Client: My target is an archaeal CBS domain-containing protein: MVLVAKDIVEKDFLSLPRNMSALEAARQMKARSHGFVIIAPGGGDPEGIVTEWDFLAKIVAEGMDPTGVKLGDIMTSNLVSVDANEGIDQVAQIMTQKGIRRVLVISDHKVLGIITAKTMLSRLKEYIDRVSSQIARLQSPMY

The starting design is a 67-residue minibinder: QIVRSEDYDLNRLSELKRFARAVRRMAARYNSPQLMEAARILDDLIKVLEMFNLGDDGSDFGPDAAQ

How do they fit together?

Consultant: Every structure and binding verdict here comes from computation, not experiment. The binder's two helices cover a largely hydrophobic helical surface of the target, including Ala92, Met95, Leu121, Leu124, Ile128 and Val131. Its N-terminal loop follows target Asp129 to Gln139, while its C-terminal loop reaches target Trp53, Arg101 and Arg102. Each mutant is compared with the working design, the best so far.

Client: What does F61S/A66L do in the C-terminal loop?

Consultant: Predicted affinity holds about level, so neither replacement is kept. Serine gives up the hold that Phe61 has on target Glu52, Trp53 and Leu56. Leu66 meets target Lys98 and Ile100, whereas Ala66 makes a backbone hydrogen bond to target Gly99. The effects may offset each other.

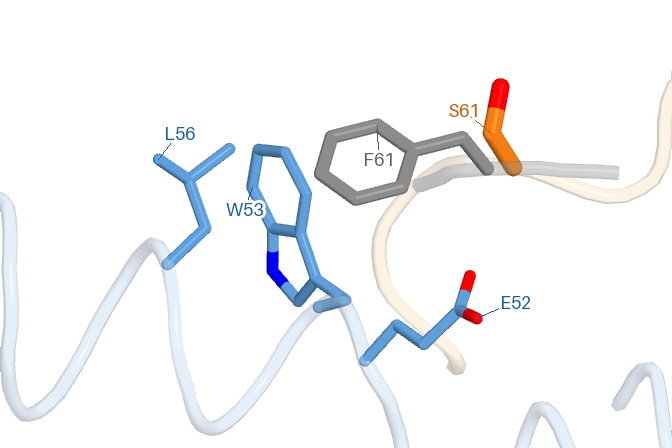
F61S beside target Glu52, Trp53 and Leu56, with the old side chain gray, the new one orange and target residues blue. Here and below, any dashes link polar atoms that lie close in one sampled model; the discussion ignores those that don't recur across predictions.

Client: And L10W/V48E?

Consultant: That is a predicted loss. Originally, Leu10 in the N-terminal loop touches target Ile128, and Val48 in the second helix sits against target Ala92, Met95 and Thr96. The mutant cannot be placed reliably. Burying a charge at 48 could be costly, but the tryptophan may contribute too.

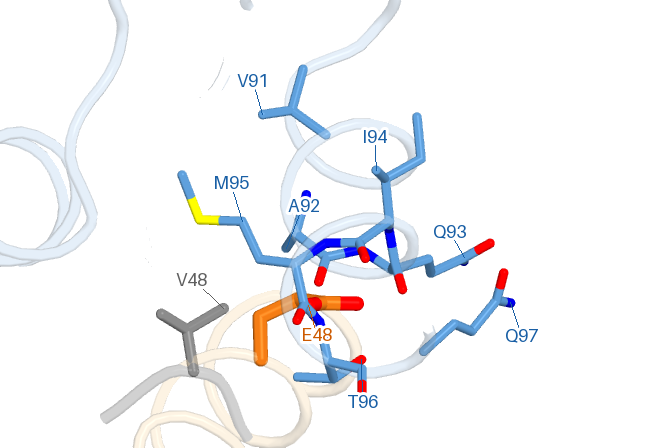
V48E laid onto the earlier design's pose, near target Ala92, Met95 and Thr96.

Client: How about Y30L, in the first helix?

Consultant: It ties by the score, and Tyr30 stays. Tyrosine reaches target Leu138 and Gln139, while leucine retains only Leu138. The ring seems dispensable here.

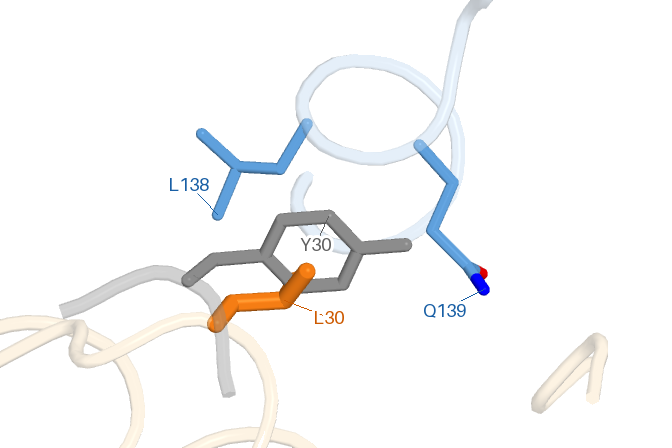
Y30L with target Leu138 and Gln139.

Client: What about V3I/P63W, one in each terminal loop?

Consultant: There is little predicted change, and neither is adopted. Like valine, Ile3 touches target Ile135 and bonds through its backbone to Gln139. Trp63 finds no lasting partner, losing proline's contact with target Trp53 and backbone bond to Arg101. The contacts don't explain why that costs so little.

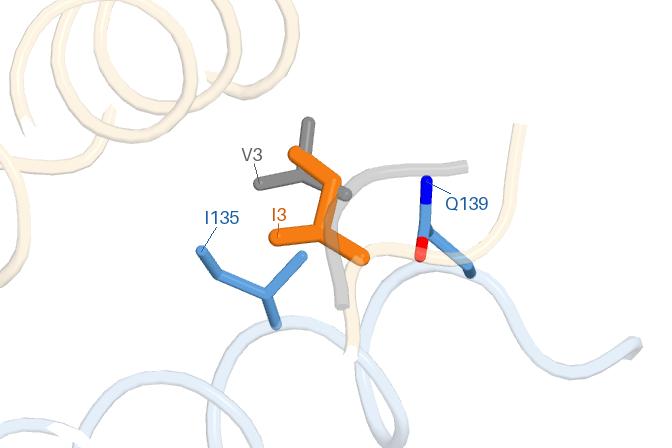
V3I with target Ile135 and Gln139.

Client: What happens with V48K alone?

Consultant: Predicted affinity falls. Valine's fit against target Ala92, Met95 and Thr96 gives way to an uncertain binding arrangement. This mostly nonpolar patch probably accommodates a long, charged side chain poorly, which also fits the glutamate mutant.

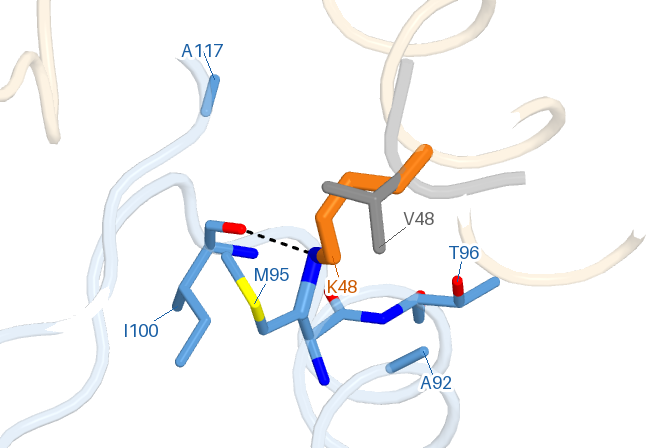
V48K near target Ala92, Met95 and Thr96.

Client: And M51H, a turn further along that helix?

Consultant: It is about even by the score, so Met51 remains. Either side chain rests against target Thr96, suggesting that this spot tolerates some polarity.

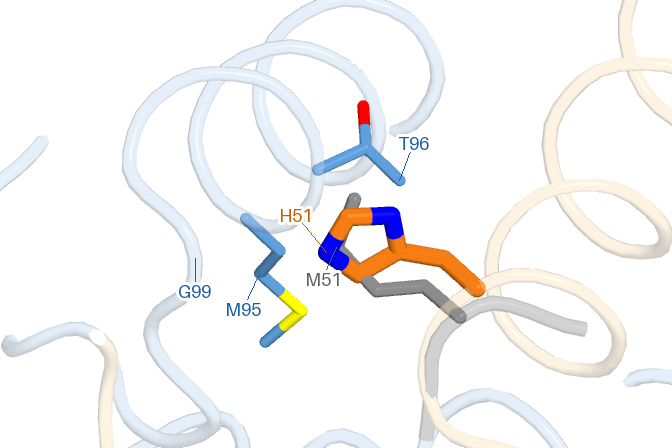
M51H beside target Met95, Thr96 and Gly99.

Client: How does L49F fare, in the same helix?

Consultant: It is a predicted gain and becomes the working design. Phenylalanine keeps leucine's partner, target Leu121, and its broader ring may cover that hydrophobic surface more fully. Elsewhere, binder Leu45 picks up target Ile88, and binder Asp64 hydrogen-bonds to the backbone of target Arg101.

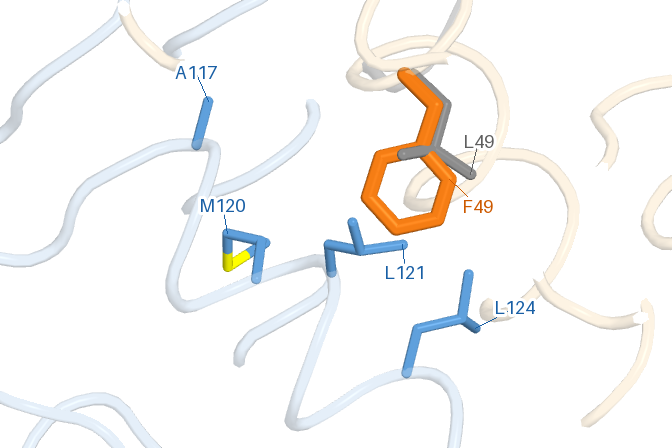
L49F among target Ala117, Met120, Leu121 and Leu124.

Client: What about I46Y nearby?

Consultant: That is expected to be a weaker binder, so Ile46 stays. Isoleucine only grazes target Leu124, and tyrosine makes no consistent contact. Binder Asn11 loses its hydrogen bond to target Lys125, and binder Leu45 leaves target Ile88. The extra bulk may disturb how the helices sit.

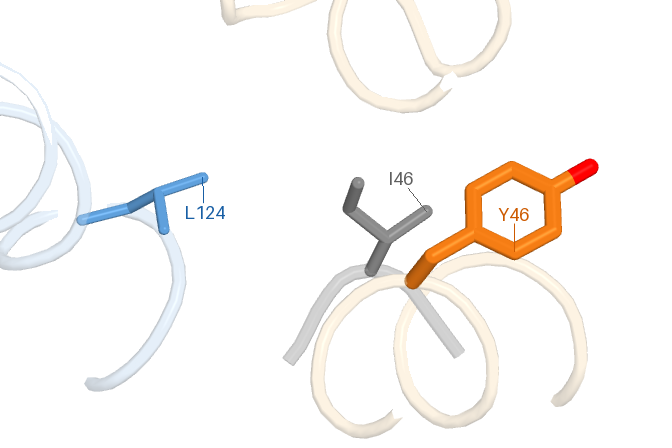
I46Y with target Leu124.

Client: And D64Y, in the C-terminal loop?

Consultant: Predicted affinity is essentially unchanged, as is the working design. Aspartate touches target Ile100 and bonds to the Arg101 backbone. Tyrosine spreads across target Ile49, Thr76, Leu79, Ile100 and Arg102, with hydrogen bonds to the backbones of Val80, Arg101 and Arg102. However, binder Pro63 and Ala65 lose backbone bonds to the target, perhaps cancelling the benefit.

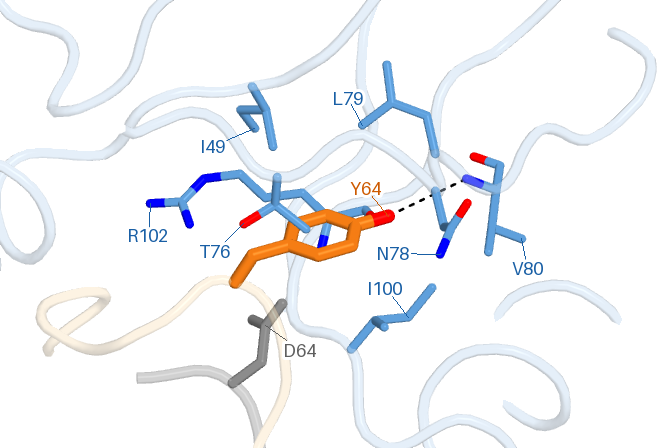
D64Y among target Ile49, Thr76, Leu79, Val80, Ile100 and Arg102.

Client: What does the pair I2P/D64Y give?

Consultant: It is superior by the score, and both replacements carry forward. Tyr64 makes the contacts just described, while Pro2, like isoleucine, merely brushes target Gln139. This time binder Pro63 keeps its backbone bond, and binder Met51 reaches target Gly99. Proline is all that separates this mutant from the previous one, but its own contacts don't explain the difference.

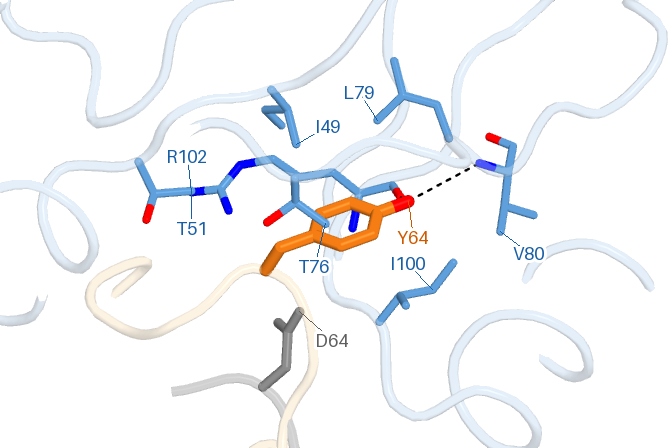
D64Y near target Ile49, Leu79, Ile100 and Arg102, with the old binder laid onto the new pose.

Client: What about V23L, in the first helix?

Consultant: Predicted affinity rises, and Leu23 joins the working design. Valine lies against target Val131, whereas leucine meets Ile128, and the binder shifts on the target. Binder Pro2 now touches target Ala136, and binder Ser5 moves its backbone bond from target Ser132 to Asp129. The longer hydrophobic side chain may favor this new seating.

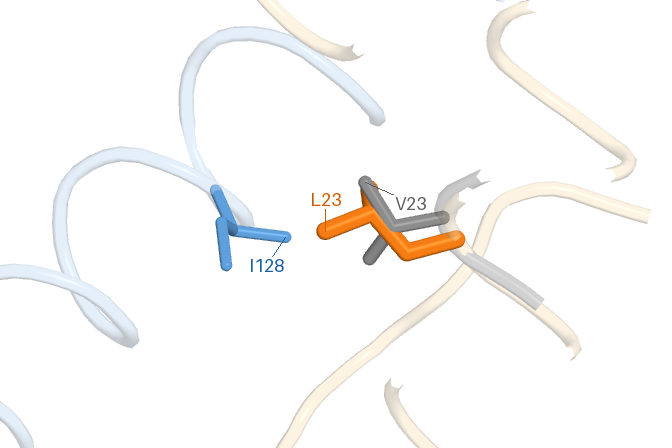
V23L beside target Ile128, with the old binder laid onto the new pose.

Client: And L35F/L42E, both in the second helix?

Consultant: That brings a large predicted loss and is set aside. Phe35 keeps leucine's contacts with target Val131 and Ile135 and adds Ile128 and Ser132, but binder Met26 loses target Ser132 and Ile135. Glu42 puts a charge against target Leu124, where leucine offers a hydrophobic match. Crowding by the ring and burial of the acid are both plausible causes, and this pair cannot separate them.

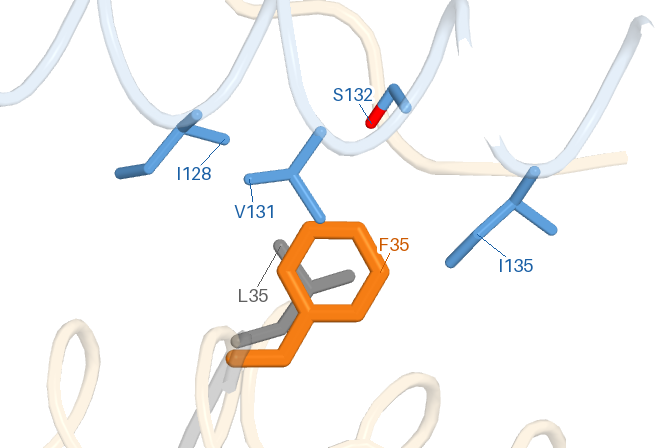
L35F among target Ile128, Val131, Ser132 and Ile135.

Client: How does R40P/V48P compare?

Consultant: It is far inferior by the score. In the working design, Arg40 has no stable target partner, while Val48 nestles against target Met95, Thr96 and Arg101. The mutant has no dependable pose. Proline lacks the backbone hydrogen that helical bonding needs, so the pair probably disrupts the second helix.

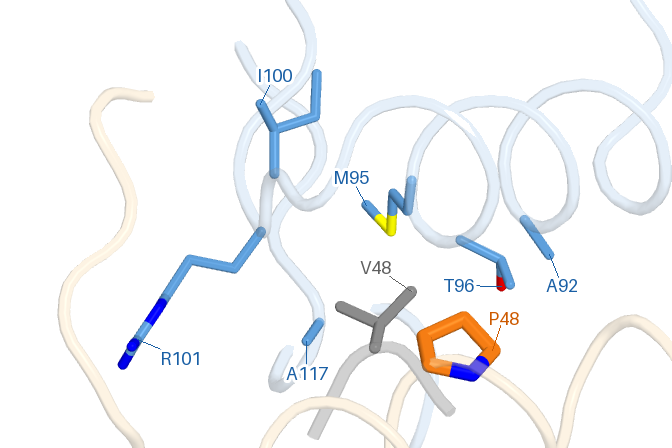
V48P near target Met95, Thr96 and Arg101.

Client: What about S5H/F61L, in the terminal loops?

Consultant: Predicted affinity falls, so neither is kept. His5 preserves serine's contact with target Lys125 and hydrogen bonds to Asp129. Leu61 still touches target Glu52 but loses phenylalanine's reach to Trp53 and Leu56. That may matter, although the earlier mutant containing F61S holds level, so the ring cannot simply be blamed.

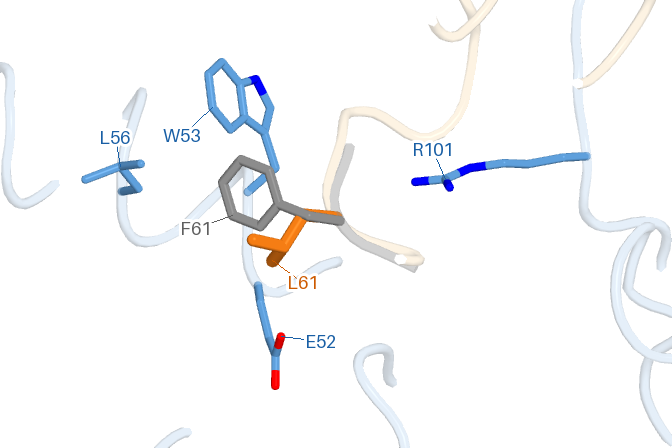
F61L with target Glu52, Trp53, Leu56 and Arg101.

Client: And P2I/L16Q?

Consultant: This mutant is expected to be a stronger binder and becomes the working design. The restored Ile2 touches target Ser132 as well as proline's partner, Ala136. In the first helix, Gln16 only skims target Leu121, which leucine contacts firmly. Binder Leu35 also gains target Ile128, and binder Phe49 gains target Lys118. Isoleucine may suit the shifted pose, but neither replacement can take sole credit.

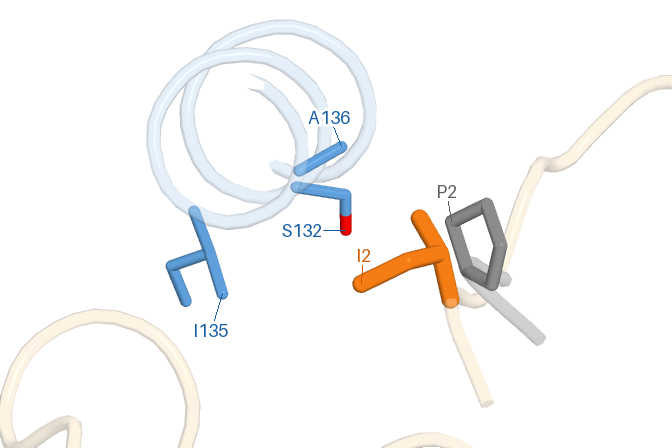
P2I beside target Ser132, Ile135 and Ala136.

Client: What does L45V do in the second helix?

Consultant: It makes no clear difference by the score, so Leu45 stays. Valine keeps target Met120 and Leu121 but loses Ala117. Binder Val48 picks up that alanine, which may compensate for the shorter side chain.

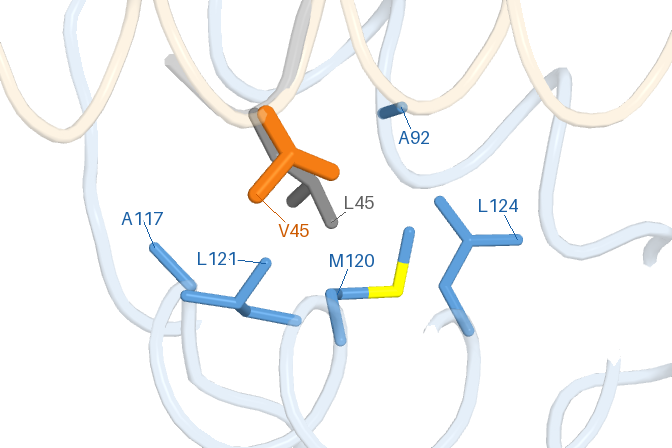
L45V among target Ala117, Met120 and Leu121.

Client: And Y30F?

Consultant: Predicted affinity is about the same, and tyrosine remains. Both rings lie against target Ile135 and Gln139, so the hydroxyl appears to add little.

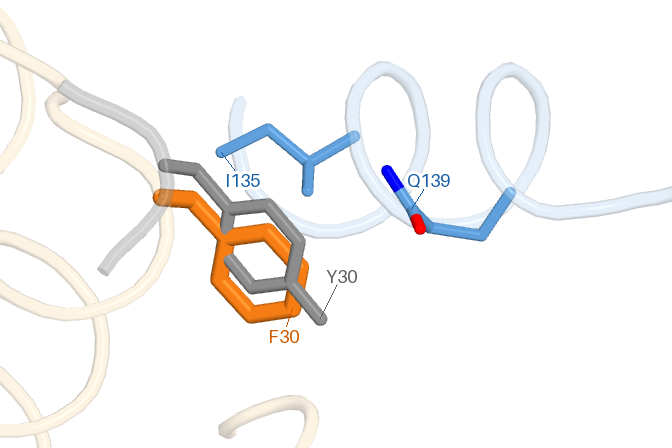
Y30F with target Ile135 and Gln139.

Client: How about S5V/Y64D?

Consultant: It is a predicted loss. Val5 touches target Lys125 and Asp129 but lacks serine's hydrogen bonds to that aspartate. Asp64 forms a salt bridge with target Arg102 and a backbone bond with Arg101, yet surrenders tyrosine's broad contact around Ile49, Leu79 and Ile100. Either replacement, or both, could be responsible.

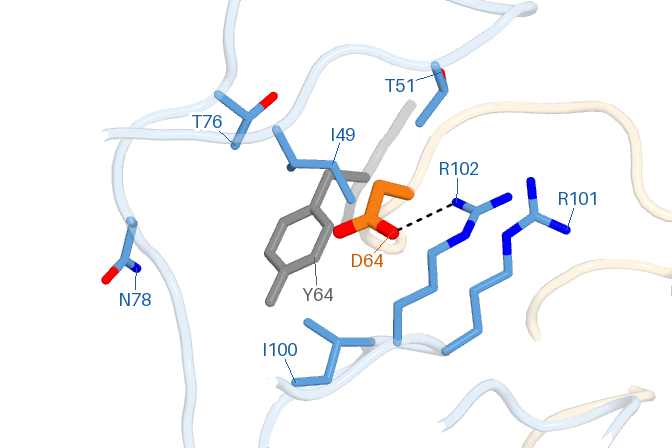
Y64D near target Ile49, Thr76, Ile100, Arg101 and Arg102.

Client: Which design ranks highest overall?

Consultant: The one carrying L16Q/V23L/L49F/D64Y, with position 2 back to isoleucine. It is far superior to the start by the score, and its interface is confidently predicted. Its sequence is: QIVRSEDYDLNRLSEQKRFARALRRMAARYNSPQLMEAARILDDLIKVFEMFNLGDDGSDFGPYAAQ

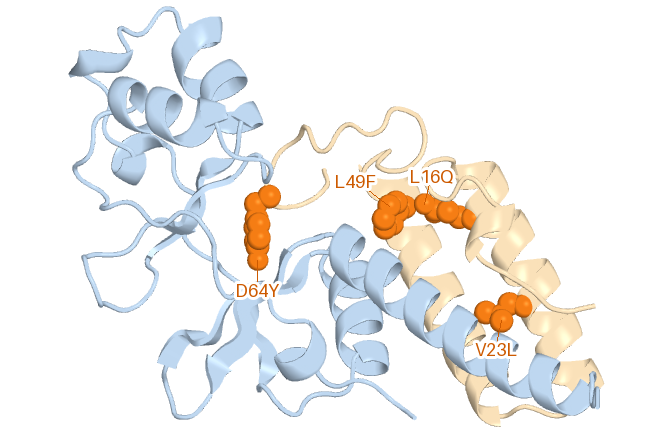
The whole final complex, with the target pale blue, the binder pale orange and side chains that differ from the start as orange spheres.

Client: So what does this target want from a binder?

Consultant: The predictions favor an intact second helix with a hydrophobic face. Binder Leu35, Leu42 and Leu45 cover the target from Ala117 to Ile135, and compact Val48 sits against target Met95 and Thr96. The clearest individual gains come from modestly larger nonpolar side chains: Phe49 against target Leu121, and Leu23, in the first helix, against target Ile128.

In the binder's loops, they favor a small hydrogen-bonding Ser5 at target Asp129, aromatic Phe61 by target Trp53, and Tyr64 among target Ile49, Leu79 and Ile100, though that support comes from paired replacements. Acidic Asp60 is modelled pairing with target Arg101 and Arg102. Binder positions 30, 45 and 51 tolerate the alternatives tried.

The predictions argue against charge at binder position 48 and probably 42, prolines within the second helix, and tyrosine at 46. Added contacts alone do not ensure a predicted gain, so each replacement needs weighing against what its neighbors lose.